Designing a minibinder against bacterial YdfA

The surface of YdfA that this binder covers combines a largely nonpolar helical patch with a short loop and a charged C-terminal tail. The binder is a helical protein of 74 residues.

Target sequence: MDQEMTFSLSYEQLTRFAEKRIRECNLDSQGAIYLCESAKAGAVLIFWHELAINGYASMNAIKRQELIDADFQRLRNLIWPEDDR

Starting binder: SNYQVELAEKLLTEDLTAEEMRKLIKELSNEELKKDLFSIVDKFEKFEKEGDKDGMTKAREKMISLIIFYLLKN

Folding the sequences together gives this model.
Amino acid sequence: MDQEMTFSLSYEQLTRFAEKRIRECNLDSQGAIYLCESAKAGAVLIFWHELAINGYASMNAIKRQELIDADFQRLRNLIWPEDDR
Amino acid sequence: SNYQVELAEKLLTEDLTAEEMRKLIKELSNEELKKDLFSIVDKFEKFEKEGDKDGMTKAREKMISLIIFYLLKN
Repeated sequence: MDQEMTFSLSYEQLTRFAEKRIRECNLDSQGAIYLCESAKAGAVLIFWHELAINGYASMNAIKRQELIDADFQRLRNLIWPEDDR
Repeated sequence: SNYQVELAEKLLTEDLTAEEMRKLIKELSNEELKKDLFSIVDKFEKFEKEGDKDGMTKAREKMISLIIFYLLKN
């Protein structure tokens, strides 16, 4: 019979994988390379967020959302730093 | 049809001033994107007044990058 394959990652592992991929992007570039690399990093952030929101339902919903929101902003700031000198 | 796409194209192809950017950004409907872009335009304007062409280019490209990010989220 047909069984869906599953996997198990802690929230911390998932977040570390997303952060690693974002940090590997060449965001010190310019022009077309920068636009491609930042779009790639943005796509990683979007996918991570979707997995984080839809996973880990056993956690307290308020604390889970607070943690995800904090990590979203932290990861987003790796891509688009507010303090850009 | 998508004003966000049109704005990204103008930023990519036209030599807009900070004032022109603000006028275009004001017409966006997405308030989060609007807030993010205004923050970057403030930095663009600083570089514009200093004559820092590299800073202006980086700020403009960051604006385009963010518009793309919001398009991907939809």

At the start, the binder's fourth helix lies against target Tyr34, Leu35, Ile46 and Trp80, while its third helix reaches target Arg76 and the tail. All structures and effects on binding described here are computed predictions, not laboratory measurements. Each step edits the best design so far, initially the starting binder, and edited residues always belong to the binder.

1. Problem: What happens with glycine in place of Leu12, which grazes target Leu35, and proline in place of Leu66, which rests against target Trp80? Solution: The variant is far less likely to bind, by the model, and both edits are dropped. No reliable binding arrangement emerges. Proline probably disrupts the fourth helix, though glycine could also destabilize the first.

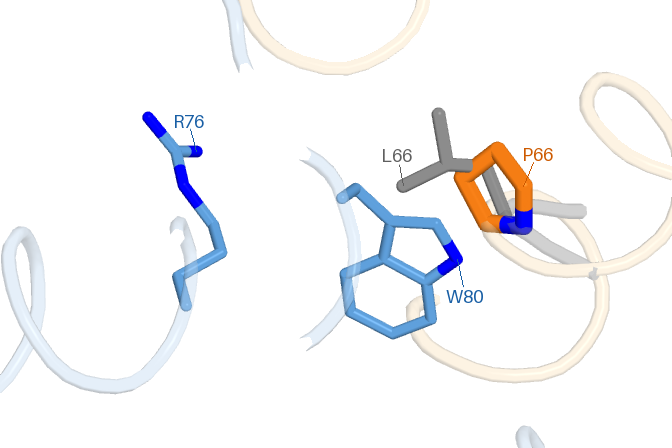
Proline in place of Leu66 near target Arg76 and Trp80, with the old side chain gray, the new one orange and target residues blue. Here and below, any dashes link polar atoms that lie close in one sampled model; only those that persist from model to model count as bonds in the text.

2. Problem: What follows from valine in place of Ile40, which has no stable target contact, and arginine in place of Lys58, which lies against target Gln30? Solution: The modelled interaction gets stronger, and both edits are carried forward. Arg58 leans on target Arg85 and hydrogen-bonds to its backbone, while Val40 makes no lasting contact. Arginine's reach and hydrogen-bond donors may suit the tail, although its effect is not separated from valine's.

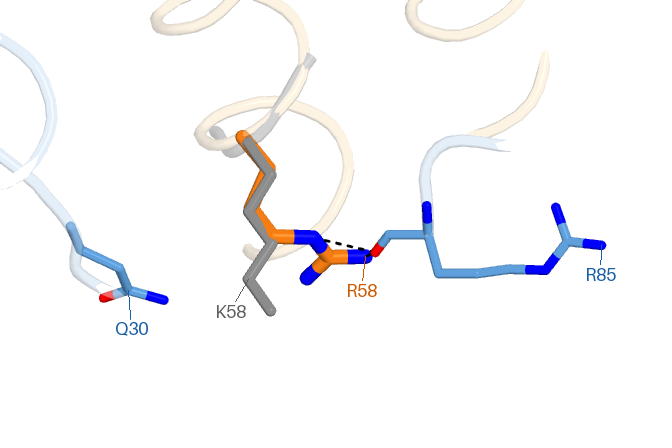
Arginine in place of Lys58, with target Gln30 and Arg85.

3. Problem: How does the binder fare with isoleucine in place of Met21, off the interface in the second helix, and leucine in place of Lys73, which touches target Ile46? Solution: It scores below the best design so far and is set aside. Leu73 still touches Ile46, and Ile21 stays off the interface, so the contacts do not explain the decline.

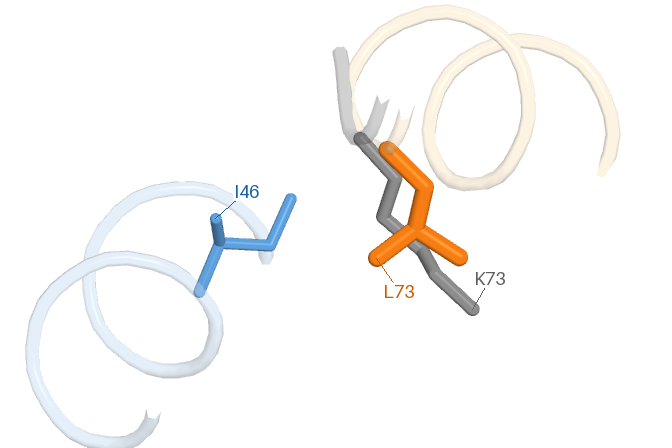
Leucine in place of Lys73, with target Ile46.

4. Problem: Binder Leu12 grazes target Leu35, and binder Ile64 sits against it, so what comes of methionine in place of Leu12 and tryptophan in place of Ile64? Solution: The pair is predicted to impair binding and is dropped. Both contacts persist, and binder Glu61 now meets Leu35 too. The bulky tryptophan may fit less comfortably than isoleucine, but the contacts show no clear cause.

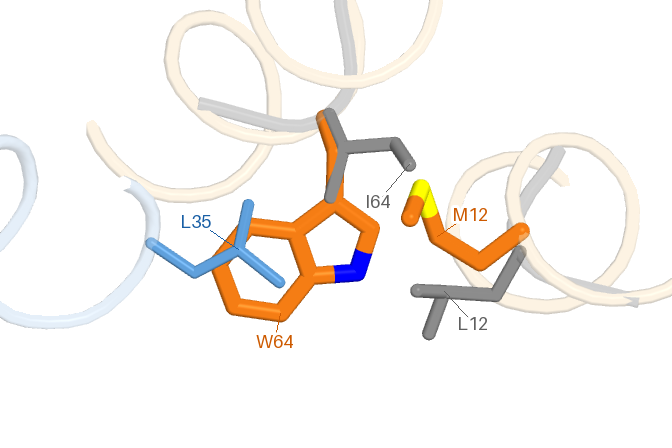
Tryptophan in place of Ile64 and methionine in place of Leu12, with target Leu35.

5. Problem: What about asparagine in place of Asp36, which forms a salt bridge with target Arg76, and tyrosine in place of Leu66, which contacts target Trp80? Solution: This is a far poorer predicted binder, and neither edit stays. The model cannot place it with confidence. Asparagine lacks the charge for the bridge, and tyrosine may crowd Trp80; either could be responsible.

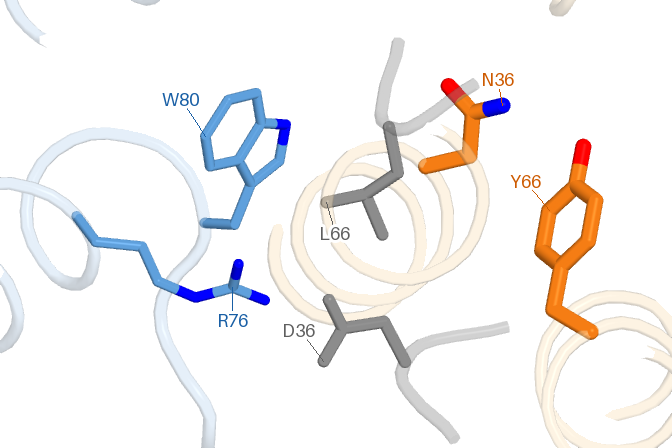
Tyrosine in place of Leu66 and asparagine in place of Asp36, overlaid on the earlier pose with target Arg76 and Trp80.

6. Problem: What results from methionine in place of both Leu72, which brushes target Ala39, Ala43 and Ile46, and Lys73, which rests on Ile46? Solution: Predicted binding is about the same, so the best design so far stands. Met72 settles against target Ala39, Gly42 and Ile46, and Met73 keeps the Ile46 contact. Flexible nonpolar chains seem tolerated here, without evident gain from the closer packing.

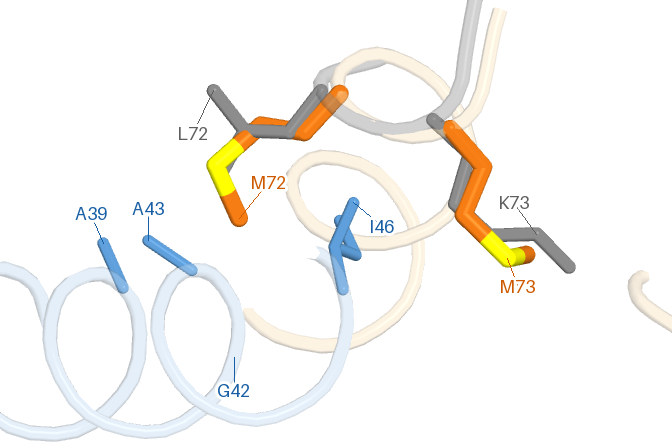
Methionine in place of Leu72 and Lys73, with target Ala39, Gly42, Ala43 and Ile46.

7. Problem: What does tryptophan do in place of both Ile68, which lightly touches target Ala39, and Lys73, which lies on target Ile46? Solution: The modelled interaction gets weaker, and the edits are discarded. Trp68 only grazes target Leu35, while Trp73 spreads over target Ile46, His49 and Phe72. Binder Arg58 gains contact with target Gln30 but loses its hydrogen bond to target Arg85. The large rings may shift the binder enough to outweigh the added contact.

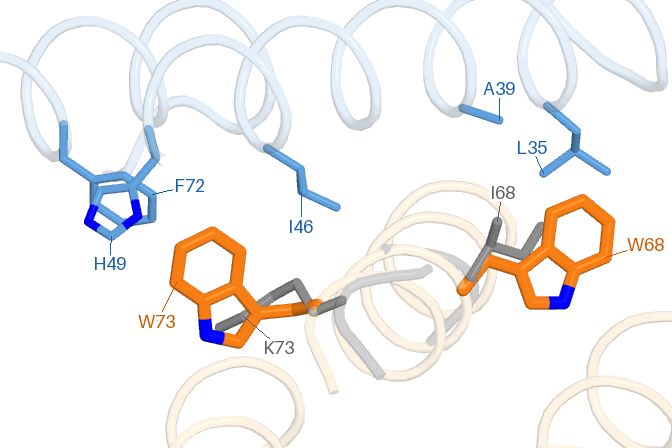
Tryptophan in place of Lys73 and Ile68, with target Leu35, Ala39, Ile46, His49 and Phe72.

8. Problem: At the same sites, beside target Ala39 and Ile46, what happens with valine in place of Ile68 and arginine in place of Lys73? Solution: The variant scores about level with the best design so far and is not adopted. Val68 still brushes Ala39, and Arg73 lies on Ile46. These conservative edits probably preserve the local chemistry.

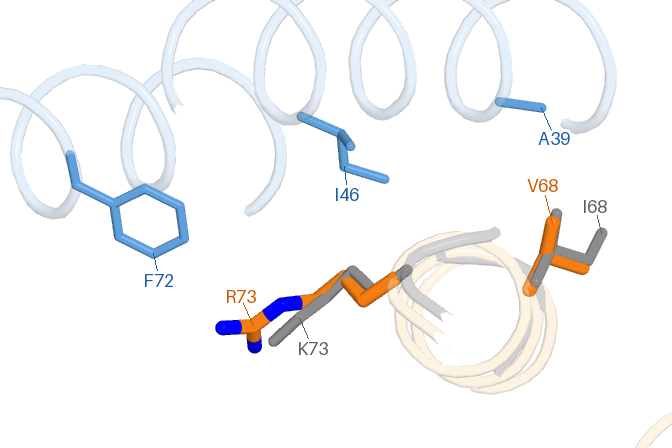
Arginine in place of Lys73 and valine in place of Ile68, with target Ala39, Ile46 and Phe72.

9. Problem: What is the effect of lysine in place of Tyr3 and alanine in place of Lys35, neither of which consistently touches the target? Solution: The design is about as likely to bind, by the model, and the edits are left behind. Neither new residue engages the target. Binder Arg58 loses its hydrogen bond to the backbone of target Arg85, which suggests that this bond is dispensable.

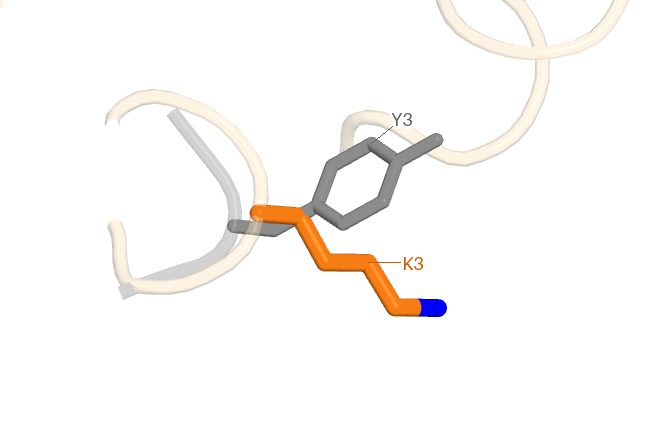
Lysine in place of Tyr3, with no target residue near enough to draw.

10. Problem: What follows from valine in place of Asp36, the partner of target Arg76, and methionine in place of Glu61, which hydrogen-bonds to the backbone of target Gly31 and rests on target Tyr34? Solution: The edits are predicted to impair binding severely and are dropped. No dependable complex is found. Both replace a carboxylate with a nonpolar group, so the loss of either polar anchor, or both, is a plausible cause.

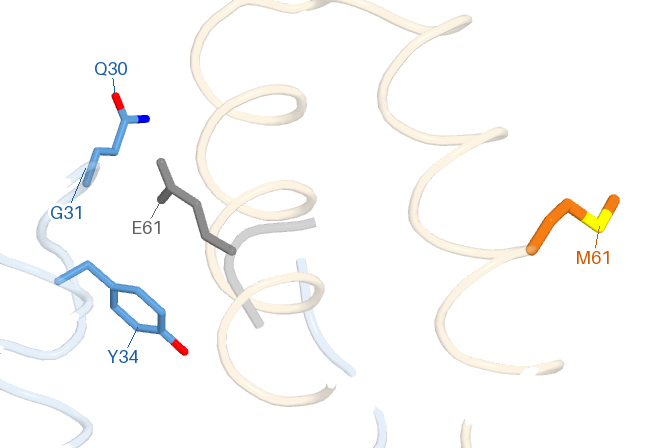
Methionine in place of Glu61, overlaid on the earlier pose with target Gln30, Gly31 and Tyr34.

11. Problem: How about tryptophan in place of Asp36 and threonine in place of Glu61, the same partners of target Arg76, Gly31 and Tyr34? Solution: The variant scores far below the best design so far and is set aside. Its position on the target is uncertain. Tryptophan cannot form the salt bridge, and threonine, though polar, is probably too short to reach Gly31.

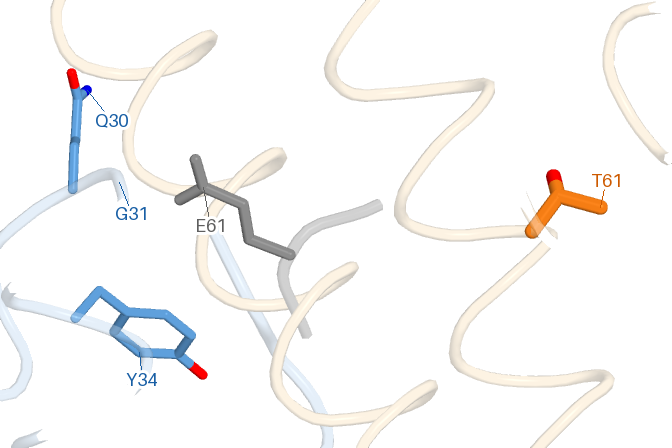
Threonine in place of Glu61, overlaid on the earlier pose with target Gln30, Gly31 and Tyr34.

12. Problem: What comes of glutamate in place of Gln4, in the first helix, and histidine in place of Phe47, in the third, where neither has a stable target contact? Solution: This is a better predicted binder and becomes the best design so far. His47 hydrogen-bonds to the backbone of target Arg85 as binder Arg58 gives up that role, and binder Lys43 gains a salt bridge with target Asp84. Histidine's polar ring may help organize the tail, though Glu4 could contribute from outside the interface.

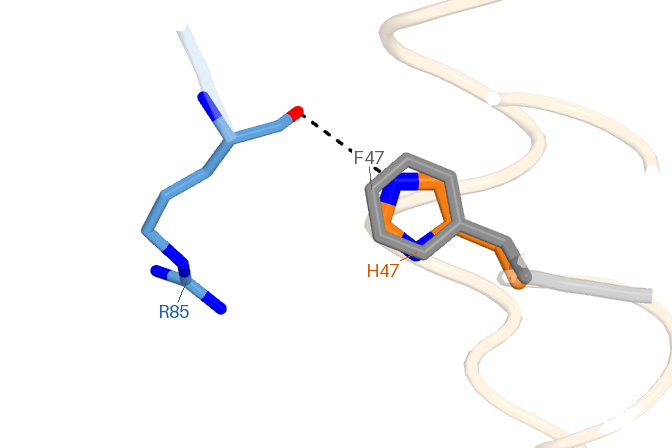
Histidine in place of Phe47, with target Arg85.

13. Problem: What happens with tyrosine in place of Asp52, a loop residue without lasting target contact, and glutamine in place of Leu72, which brushes target Ala39 and Ile46? Solution: The design is less likely to bind, by the model, and is not kept. Tyr52 grazes target Arg85, and Gln72 hydrogen-bonds to the backbone of Ala39. That bond may not repay the cost of placing an amide on a nonpolar patch, or the loop may prefer aspartate.

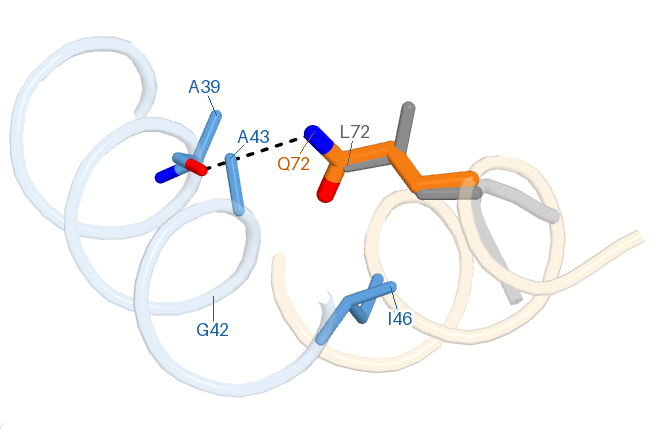
Glutamine in place of Leu72, with target Ala39, Gly42, Ala43 and Ile46.

14. Problem: What results from leucine in place of Asp54, which skims target Gln30, and phenylalanine in place of Glu61, which engages target Gly31 and Tyr34? Solution: The modelled interaction gets much weaker, and both edits are dropped. Leu54 still skims Gln30. Phe61 lies against target Gly31, Tyr34 and Leu35 without the hydrogen bond, and binder Lys43 loses its bonds to target Asp84. Nonpolar contact seems a poor substitute for glutamate's polar link, although Leu54 may share the blame.

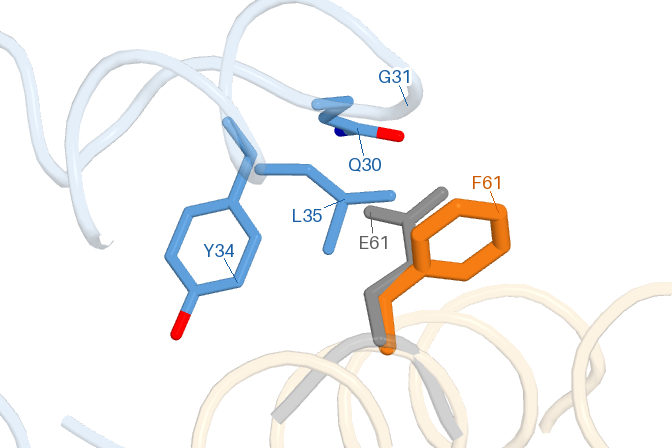
Phenylalanine in place of Glu61, with target Gln30, Gly31, Tyr34 and Leu35.

15. Problem: What about aspartate in place of Arg58, which lies against target Arg85 despite their like charges, and alanine in place of Leu66, which rests on target Trp80? Solution: The variant is a much poorer predicted binder and is discarded. Asp58 hydrogen-bonds to target Gln30 instead of pairing with Arg85, and Ala66 hardly reaches Trp80. Binder Lys62 also leaves Trp80, and binder Lys43 loses its bonds to target Asp84. Together the edits probably loosen the hold on the tail.

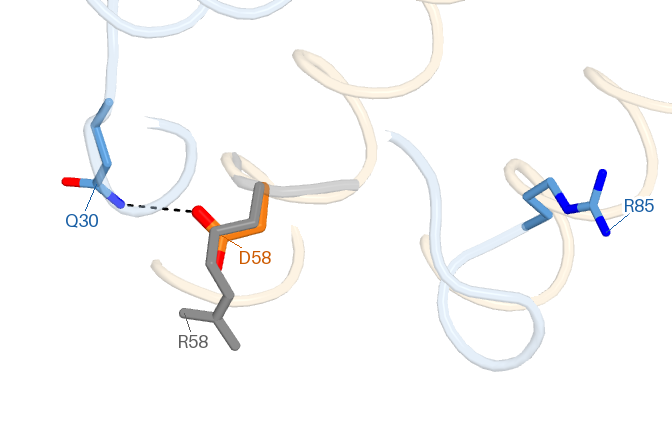
Aspartate in place of Arg58, with target Gln30 and Arg85.

16. Problem: How does phenylalanine in place of Arg58, beside target Arg85, combine with alanine in place of Leu66, beside target Trp80? Solution: The pair scores below the best design so far and is dropped. Phe58 rests on target Asp84 and Arg85, and binder Lys43 and His47 also press against Arg85. However, Ala66 only grazes Trp80, Lys43 loses its salt bridge, and binder Lys62 loses its hydrogen bond to target Pro81. Since step 15 shares Ala66 and falls further, phenylalanine appears to suit position 58 better than aspartate.

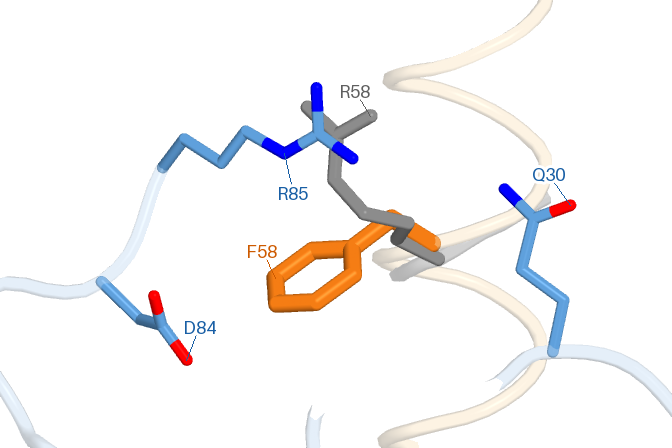
Phenylalanine in place of Arg58, with target Gln30, Asp84 and Arg85.

17. Problem: What follows from aspartate in place of Glu61, the partner of target Gly31 and Tyr34, and alanine in place of Lys62, which engages target Trp80, Pro81 and Asp84? Solution: The edits are predicted to impair binding greatly and are not kept. Asp61 preserves glutamate's contacts, but Ala62 merely brushes Tyr34 and Trp80, losing lysine's hydrogen bond and salt bridge. Binder Lys43 trades its bonds to Asp84 for one to the backbone of Pro81. Losing Lys62 is the likelier cause, though it is not tested alone.

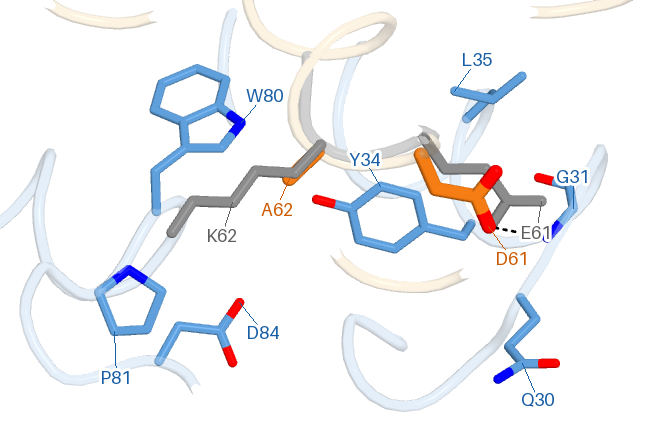
Aspartate in place of Glu61 and alanine in place of Lys62, with target Gln30, Gly31, Tyr34, Leu35, Trp80, Pro81 and Asp84.

The best design overall comes from step 12 and carries Glu4, Val40, His47 and Arg58. It is a far better predicted binder than the start, with a confidently modelled interface.

Final binder: SNYEVELAEKLLTEDLTAEEMRKLIKELSNEELKKDLFSVVDKFEKHEKEGDKDGMTRAREKMISLIIFYLLKN

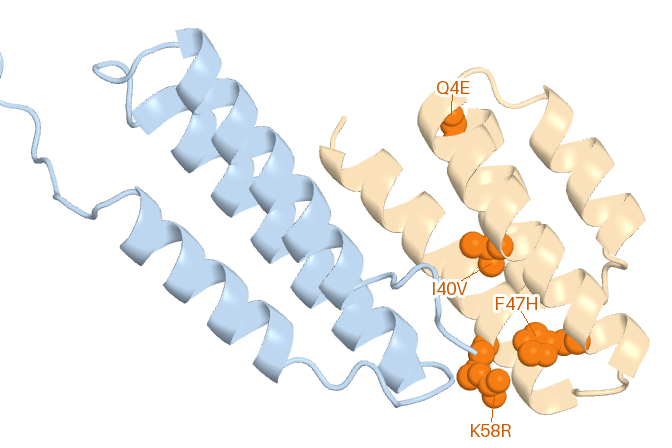
The final complex, with the target pale blue, the binder pale orange and side chains that differ from the start as orange spheres.

Against YdfA, the predictions favor a nonpolar helix face flanked by polar anchors. Binder Ile64 covers target Leu35, binder Leu66 meets target Trp80, and binder Phe69 spans target Gly42, Leu45, Ile46 and Trp80. Binder Ser65, unedited like Phe69, hydrogen-bonds to target Ser38 and Trp80. Around this face, the favored side chains are acidic at binder positions 36 and 61, for target Arg76 and the Gly31 backbone. The tail appears to want lysines at binder positions 43 and 62, a hydrogen-bonding group at 47 and a long side chain at 58.

Because the edits come in pairs, these individual preferences remain inferences. The predictions argue against removing the charged anchors, putting proline, alanine or tyrosine at binder position 66, or adding tryptophan at 64, 68 or 73, where extra contact brings no predicted gain.